Scientist: The target is an antirepressor C-terminal domain-containing protein from a termite gut metagenome, possibly just one domain of it.

Its sequence is: METGITLQQMDALKCAIGYRPYRVENGIHVSTRNWCGYRQEMPFWEDLVVKGYATKRLHRLFNETVYSLSESGIKYLENVLSVKIKIS

The starting nanobody is: QVQLVESGGGLVQAGGSLRLSCAASGASLDNYVMTWFRQAPGKEREFVAAVNASGDRTTYLPSVKGRFTISRDNAKNTVYLQMSSLKPEDTAVYYCGGEAVYSSKGGEFQDYWGQGTQVTVSS

A model of the two together, with the target as the first chain:
């Protein structure tokens, strides 16, 4: 399944996992996060959810929409960046 | 795994101040909404304060707003509750808790609780 995403969406995926090229060691990026939180739903993230690259959750205490990369989103990002991504 | 350890409780006179600390190990607090609860003898656990994972939003129990301040120090992996203008009604065991904003494994969100620290406010 191949669906195009925007540069904004690509940046969002990288940001959610805290991607930093200098942290890649032996082809592996170890990420200590997998989320971005907003005060409302964000259309560019909602599109990623529809495409299966992200999931969302409402965190009710602050009424924040939290987006995270799905397993498919991680694999998509791995292919684009030519790295393995480990979420710890 | 995540462990939370509270400290800083004690006996204090009404009108006094205390600073509670909640030190985390086993994971970065960056991924957690952090909350303080309290429980007095014979009462149910009561929400006191929370700070979101990004650290830019806080919320408080109305009766402590203006007197208590929650904060987080990511460098020390620690959350604080600064309590001032303490009243006898604030006497309780204070617990910190963390609610994950994402699931890193297994698809389940895992919440954590500390063991608590006693705060006693005498009149």
């Amino acid at each position: 399944m191949e669906t195009g995403i925007t540069l904004q969406q690509m940046d969002a995926l990288k940001c959610a996992i805290g991607y930093r090229p200098y942290r890649v060691e032996n082809g592996i990026h170890v990420s200590t996060r997998n989320w971005c939180g907003y005060r409302q739903e964000m259309p560019f993230w909602e599109d990623l959810v529809v495409k299966g690259y992200a999931t969302k959750r409402l965190h009710r205490l602050f009424n924040e929409t939290v987006y995270s990369l799905s397993e498919s989103g991680i694999k998509y990002l791995e292919n684009v960046l030519s790295v393995k991504i480990k979420i710890s | 795994q995540v462990q939370l350890v509270e400290s800083g409780g004690g006996l204090v006179q009404a009108g006094g101040s205390l600073r509670l600390s909640c030190a985390a190990s086993g994971a970065s607090l960056d991924n957690y909404v952090m909350t303080w609860f309290r429980q007095a003898p014979g009462k149910e656990r009561e929400f006191v304060a929370a700070v979101n994972a990004s650290g830019d939003r806080t919320t408080y129990l109305p009766s402590v707003k203006g007197r208590f301040t929650i904060s987080r120090d990511n460098a020390k992996n620690t959350v604080y509750l600064q309590m001032s203008s303490l009243k006898p009604e604030d006497t309780a065991v204070y617990y910190c808790g963390g609610e994950a904003v994402y699931s890193s494994k297994g698809g389940e969100f895992q919440d954590y609780w500390g063991q608590g620290t006693q705060v006693t406010v005498s009149s």

Where is the site?

Colleague: It spans strands and loops around target Thr32 to Arg39, Arg57 to Ser68, and Ile87 and Ser88. Numbering runs sequentially along each chain, without an antibody scheme. Every structure and outcome here is computed, not measured.

Scientist: Is the p.Phe109Met variant, in CDR3, a stronger or weaker predicted binder than the starting design?

Colleague: Neither, about on par. Both side chains rest against target Arg57, so methionine seems an adequate substitute, though binder Tyr102 loses touch with target Arg33. Phenylalanine stays.

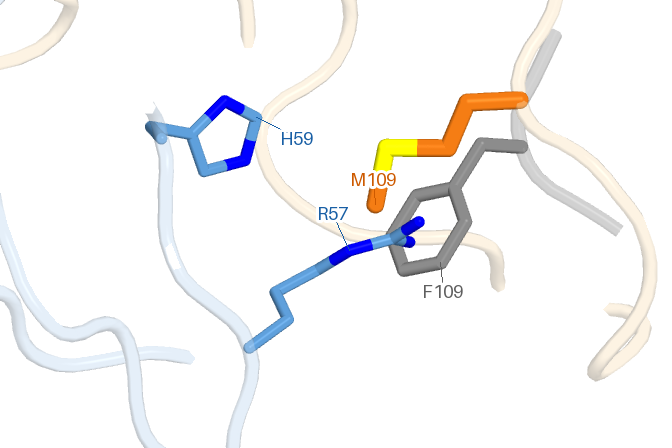
The p.Phe109Met change near target Arg57 and His59, with the old side chain gray, the new one orange and target residues blue. In every panel, a dashed line is a polar contact in that particular model; some don't hold up in repeat predictions, and the text doesn't count them.

Scientist: Tell me plainly whether combining p.Asn31Gln and p.Thr35Ala in CDR1, p.Val51Ser in CDR2 and p.Glu99Tyr in CDR3 helps or harms predicted binding.

Colleague: It harms it, and the variant cannot be placed reliably. In the starting design, binder Asn31 hydrogen-bonds to target Trp35 and the Thr32 backbone, and binder Glu99 to target His59. The other two positions only graze the target. No single change can be blamed, and none is kept.

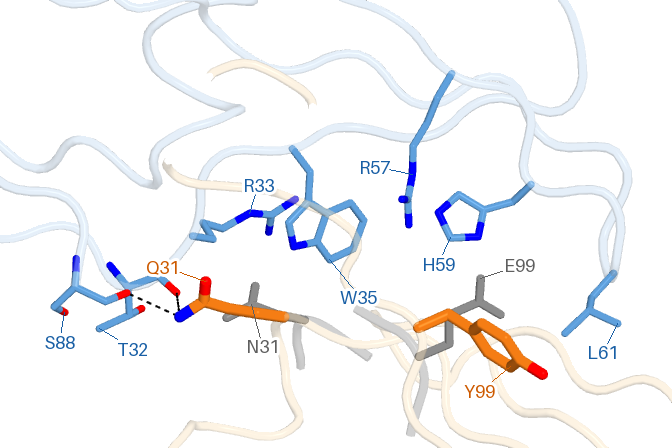
The p.Asn31Gln and p.Glu99Tyr changes near target Thr32, Arg33, Trp35 and His59.

Scientist: Does p.Tyr102Trp, in CDR3, weaken or strengthen the modelled grip?

Colleague: It strengthens it, making this variant the current lead. Tyrosine lies against target Arg33, Asn34 and Trp35 and hydrogen-bonds to the Thr32 backbone. Tryptophan gives up that bond but covers all four residues plus Ile87. Its broader ring probably buries more surface.

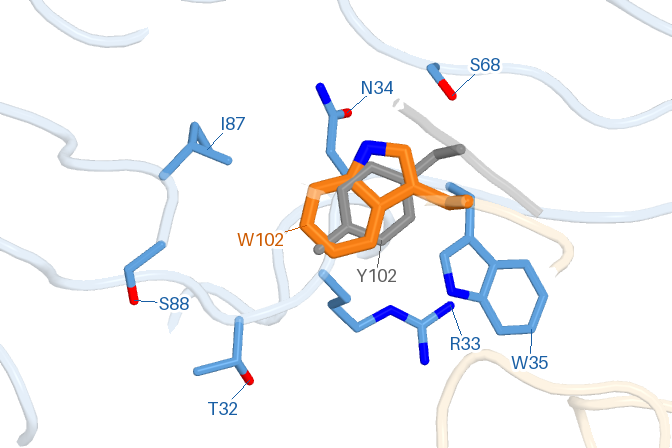
The p.Tyr102Trp change beside target Thr32 to Trp35 and Ile87.

Scientist: Is p.Ala50Leu, in CDR2, expected to bind more strongly or more weakly than the current lead?

Colleague: Far more weakly, so alanine stays. Its methyl group sits against target Phe62, while the leucine variant has no dependable pose. There may be no room for a larger side chain.

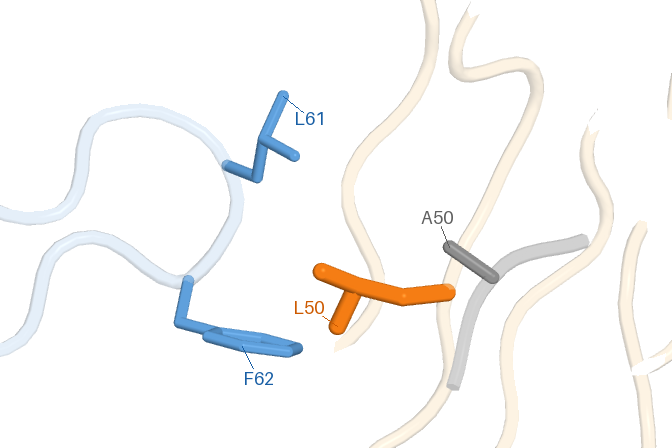
The p.Ala50Leu change beside target Leu61 and Phe62.

Scientist: Does p.Ser54Asn, also in CDR2, help or harm predicted binding?

Colleague: It helps, and joins the current lead. Serine only brushes target Trp35. Asparagine settles against that ring and hydrogen-bonds to the target Gly37 backbone, apparently because its amide reaches farther.

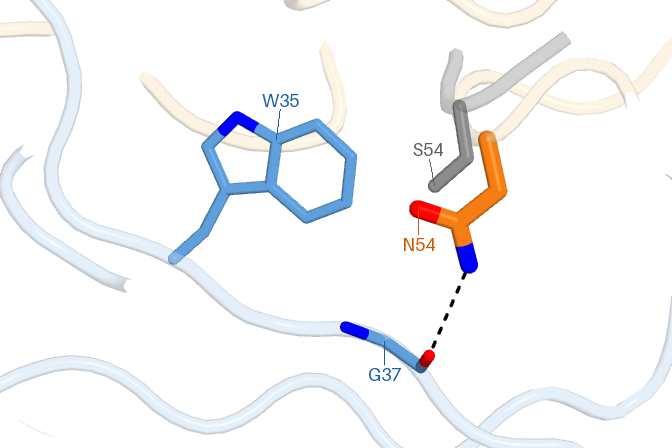
The p.Ser54Asn change near target Trp35 and Gly37.

Scientist: What does p.Glu99Ser, in CDR3, do to the computed grip?

Colleague: It strengthens it, and is carried forward. Glutamate presses against target His59, whereas serine hydrogen-bonds to it. The binder's Ala100 backbone also bonds to His59 now, and its Ala50 reaches target Leu61. Glutamate makes a His59 bond in some models too, so the benefit may come from the smaller residue letting its neighbours settle.

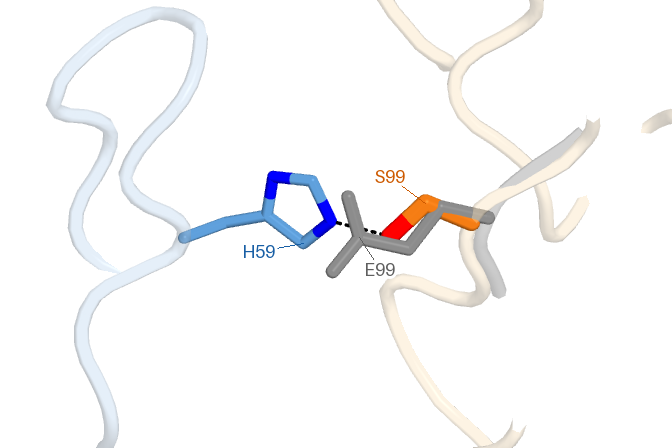
The p.Glu99Ser change beside target His59.

Scientist: Is the CDR3 variant p.Gln110Lys predicted to be stronger or weaker than the current lead?

Colleague: About level with it. Neither residue makes lasting contact with the target, so the added charge has no evident partner. The current lead is unchanged.

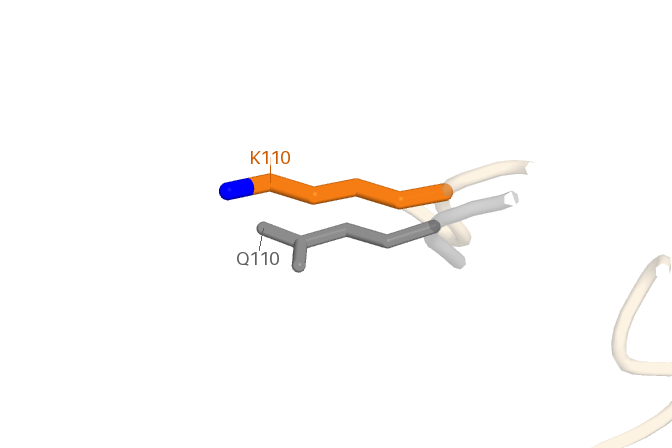
The p.Gln110Lys change, with no target residue close enough to draw.

Scientist: Tell me whether p.Asn54Arg in CDR2, with p.Ala100Pro, p.Ser104Arg and p.Gln110Lys in CDR3, helps or harms predicted binding.

Colleague: The set harms it and is dropped. Binder Arg54 keeps asparagine's contacts and adds a salt bridge to target Glu64, while binder Lys105 gains one to target Glu71. Binder position 104 still meets target Ser88, and 110 stays clear. But proline has no backbone NH, and binder position 100 loses its bond to target His59. That could outweigh the salt bridges, though no variant isolates it.

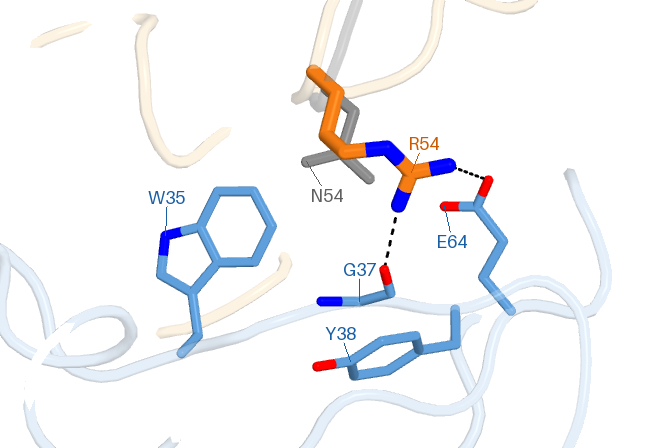
The p.Asn54Arg change near target Trp35, Gly37 and Glu64.

Scientist: Do p.Leu29Ile and p.Asp30Glu in CDR1, with p.Lys105Arg and p.Gln110Lys in CDR3, weaken or strengthen the expected grip?

Colleague: They strengthen it, and all four enter the current lead. Binder Asp30 only skims target Trp35, while the longer glutamate hydrogen-bonds to target Thr32. The other three positions have no persistent contact before or after. The new bond is a plausible contributor, but the gain belongs to the group.

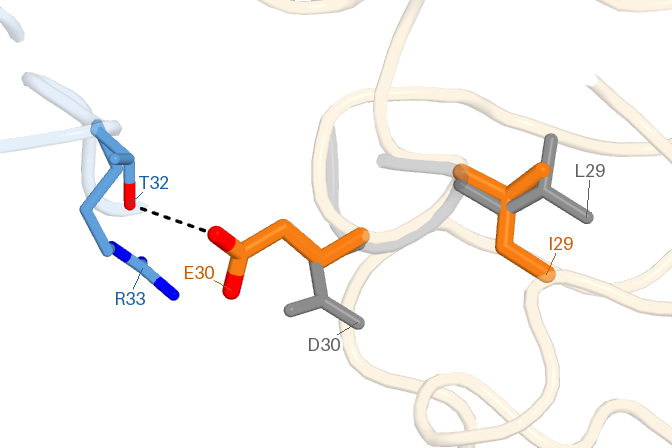
The p.Asp30Glu and p.Leu29Ile changes near target Thr32 and Arg33.

Scientist: Is p.Ala50Arg, in CDR2, a stronger or weaker predicted binder than the current lead?

Colleague: Much weaker, with no trustworthy pose. Alanine, which stays, nestles against target Leu61 and Phe62. Arginine brings bulk and charge to that hydrophobic patch. Since uncharged leucine also fares badly, size is the likely shared problem.

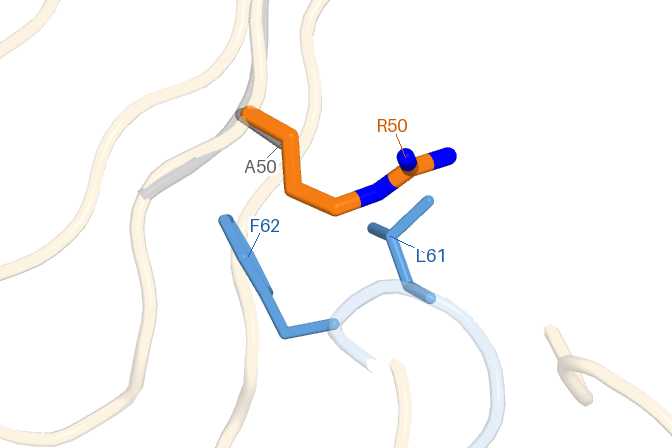
The p.Ala50Arg variant laid onto the earlier design's pose, beside target Leu61 and Phe62.

Scientist: Does p.Glu30Asp in CDR1, with p.Ser99Glu, p.Trp102Tyr and p.Lys110Glu in CDR3, help or harm modelled binding?

Colleague: It harms it greatly, so none is kept. Binder position 30 loses its bond to target Thr32, and 102 no longer covers Thr32 or Ile87. Binder Glu99 still bonds to target His59, but binder Ala100 and Val101 lose their hold on that histidine. Binder Phe47 gains contact with target Leu61, and position 110 stays clear. Two individually favorable changes are reversed here, which fits the decline without showing each one's share.

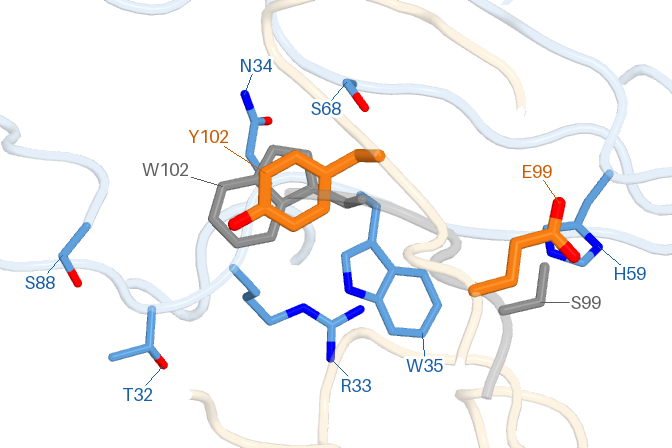
The p.Trp102Tyr and p.Ser99Glu changes near target Thr32 to Trp35 and His59.

Scientist: Does p.Asn31Tyr, in CDR1, loosen or tighten the predicted grip?

Colleague: It loosens it sharply, so asparagine stays. Tyrosine keeps the bond to the target Thr32 backbone and leans on Thr32 and Arg33, while binder Trp102 gains a bond to the target Asn34 backbone. However, asparagine's hydrogen bond to target Trp35 disappears, suggesting that a compact amide suits this spot better than a ring.

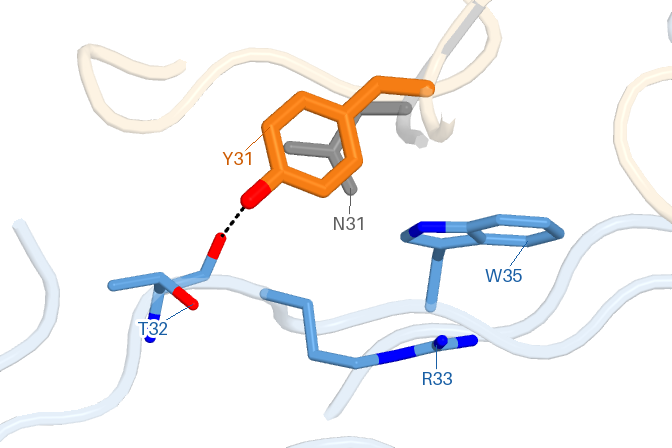
The p.Asn31Tyr change near target Thr32, Arg33 and Trp35.

Scientist: Is p.Ser104Lys, in CDR3, computed to bind more strongly or more weakly than the current lead?

Colleague: Neither, they are about equal. Serine touches target Ser88, and lysine extends to Ile87 as well. Contact from a flexible chain at the target's tail may be worth little. Serine remains.

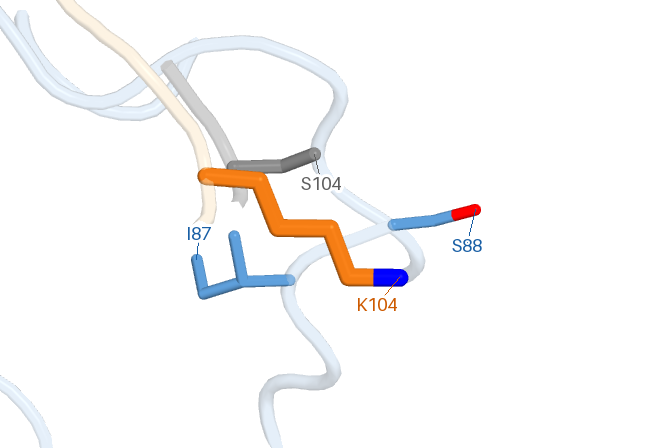
The p.Ser104Lys change beside target Ile87 and Ser88.

Scientist: Tell me plainly whether p.Ala53Val, in CDR2, helps or harms expected binding.

Colleague: It harms it badly, and is left out. Both residues contact target Trp35, but with valine, binder Asn54 loses its contact with that ring and its bond to target Gly37. The branched side chain probably props the loop away.

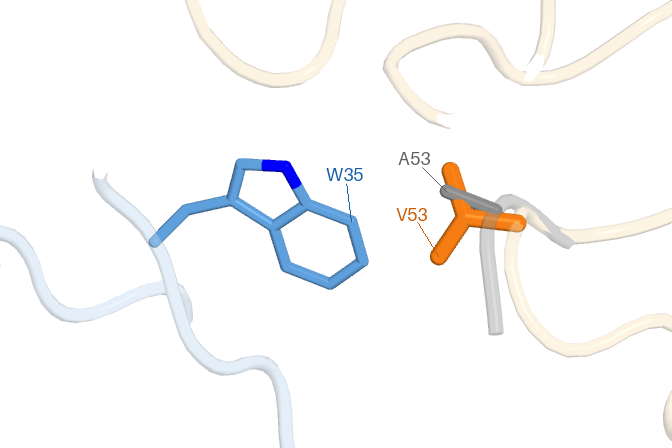
The p.Ala53Val change against target Trp35.

Scientist: Does p.Val101Leu, in CDR3, weaken or strengthen the modelled grip?

Colleague: It weakens it greatly, so valine stays. Leucine keeps valine's contacts with target Trp35 and His59 and its backbone bond to target Arg57, and also reaches target Val66. Yet the binder's Ala100 backbone loses its bond to His59. The extra length may shift the loop, although the contacts hardly explain so large a drop.

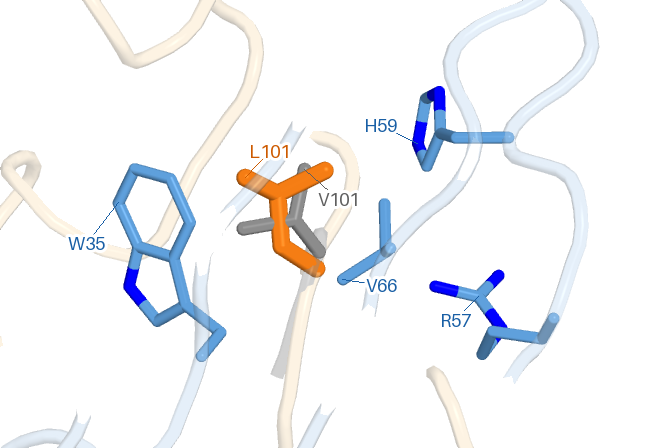
The p.Val101Leu change among target Trp35, Arg57, His59 and Val66.

Scientist: Is p.Trp102Glu, in CDR3, a stronger or weaker predicted binder than the current lead?

Colleague: Weaker, so tryptophan stays. Glutamate still touches target Asn34 and Trp35 and bonds to the Asn34 backbone, but abandons Thr32, Arg33 and Ile87. Binder Arg105 gains bonds to the target Thr32 and Ser88 backbones, and binder Ala100 to target Arg57. These apparently cannot replace a broad aromatic surface.

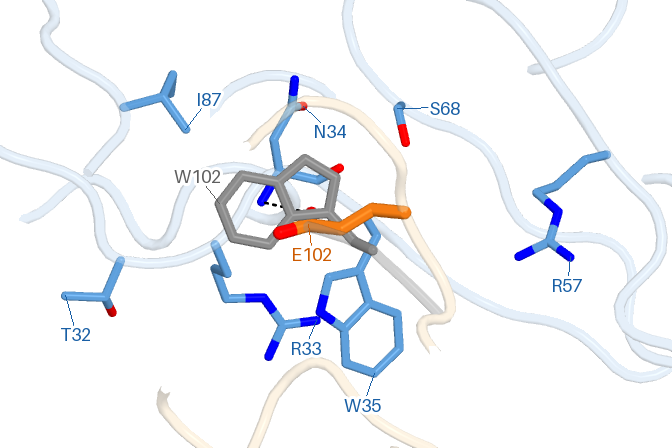
The p.Trp102Glu change near target Thr32 to Trp35 and Ile87.

Scientist: Which design is best overall?

Colleague: The one carrying p.Leu29Ile, p.Asp30Glu, p.Ser54Asn, p.Glu99Ser, p.Tyr102Trp, p.Lys105Arg and p.Gln110Lys. It is predicted to bind far better than the start, with a confidently modelled interface.

Its sequence is: QVQLVESGGGLVQAGGSLRLSCAASGASIENYVMTWFRQAPGKEREFVAAVNANGDRTTYLPSVKGRFTISRDNAKNTVYLQMSSLKPEDTAVYYCGGSAVWSSRGGEFKDYWGQGTQVTVSS

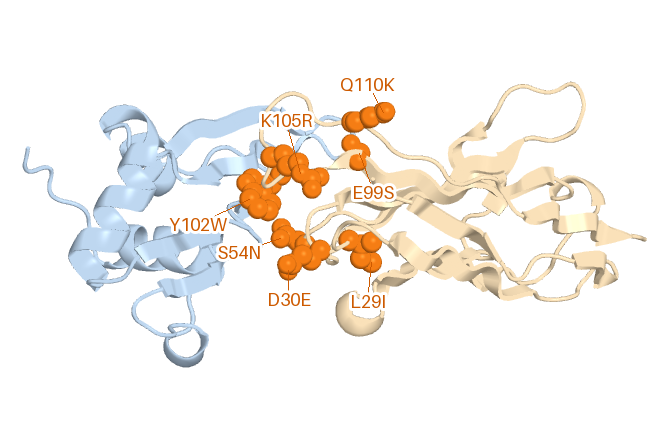
The final complex, with the target pale blue, the binder pale orange and side chains that differ from the start as orange spheres.

Scientist: What does this target want from a binder?

Colleague: The predictions favor close packing around target Trp35, His59 and Phe62, supported by hydrogen bonds. On the binder, that means a broad aromatic at 102, alanine at 50 and 53, valine at 101, and compact polar residues: asparagine at 31 and 54, and serine at 99. Glu30 may help, though it appears only alongside other changes.

The best design also retains binder Val33, Asn52, Arg57 and Thr59 against target Phe62, with Asn52 and Arg57 also engaging target Glu64, but these positions are untested. Binder positions 104, 109 and 110 look tolerant.

The predictions argue against extra bulk at binder positions 31, 50, 53 and 101, an acid at 102, and probably anything that disturbs the Ala100 backbone bond to target His59. An added contact seems worthwhile mainly when the neighbouring ones survive.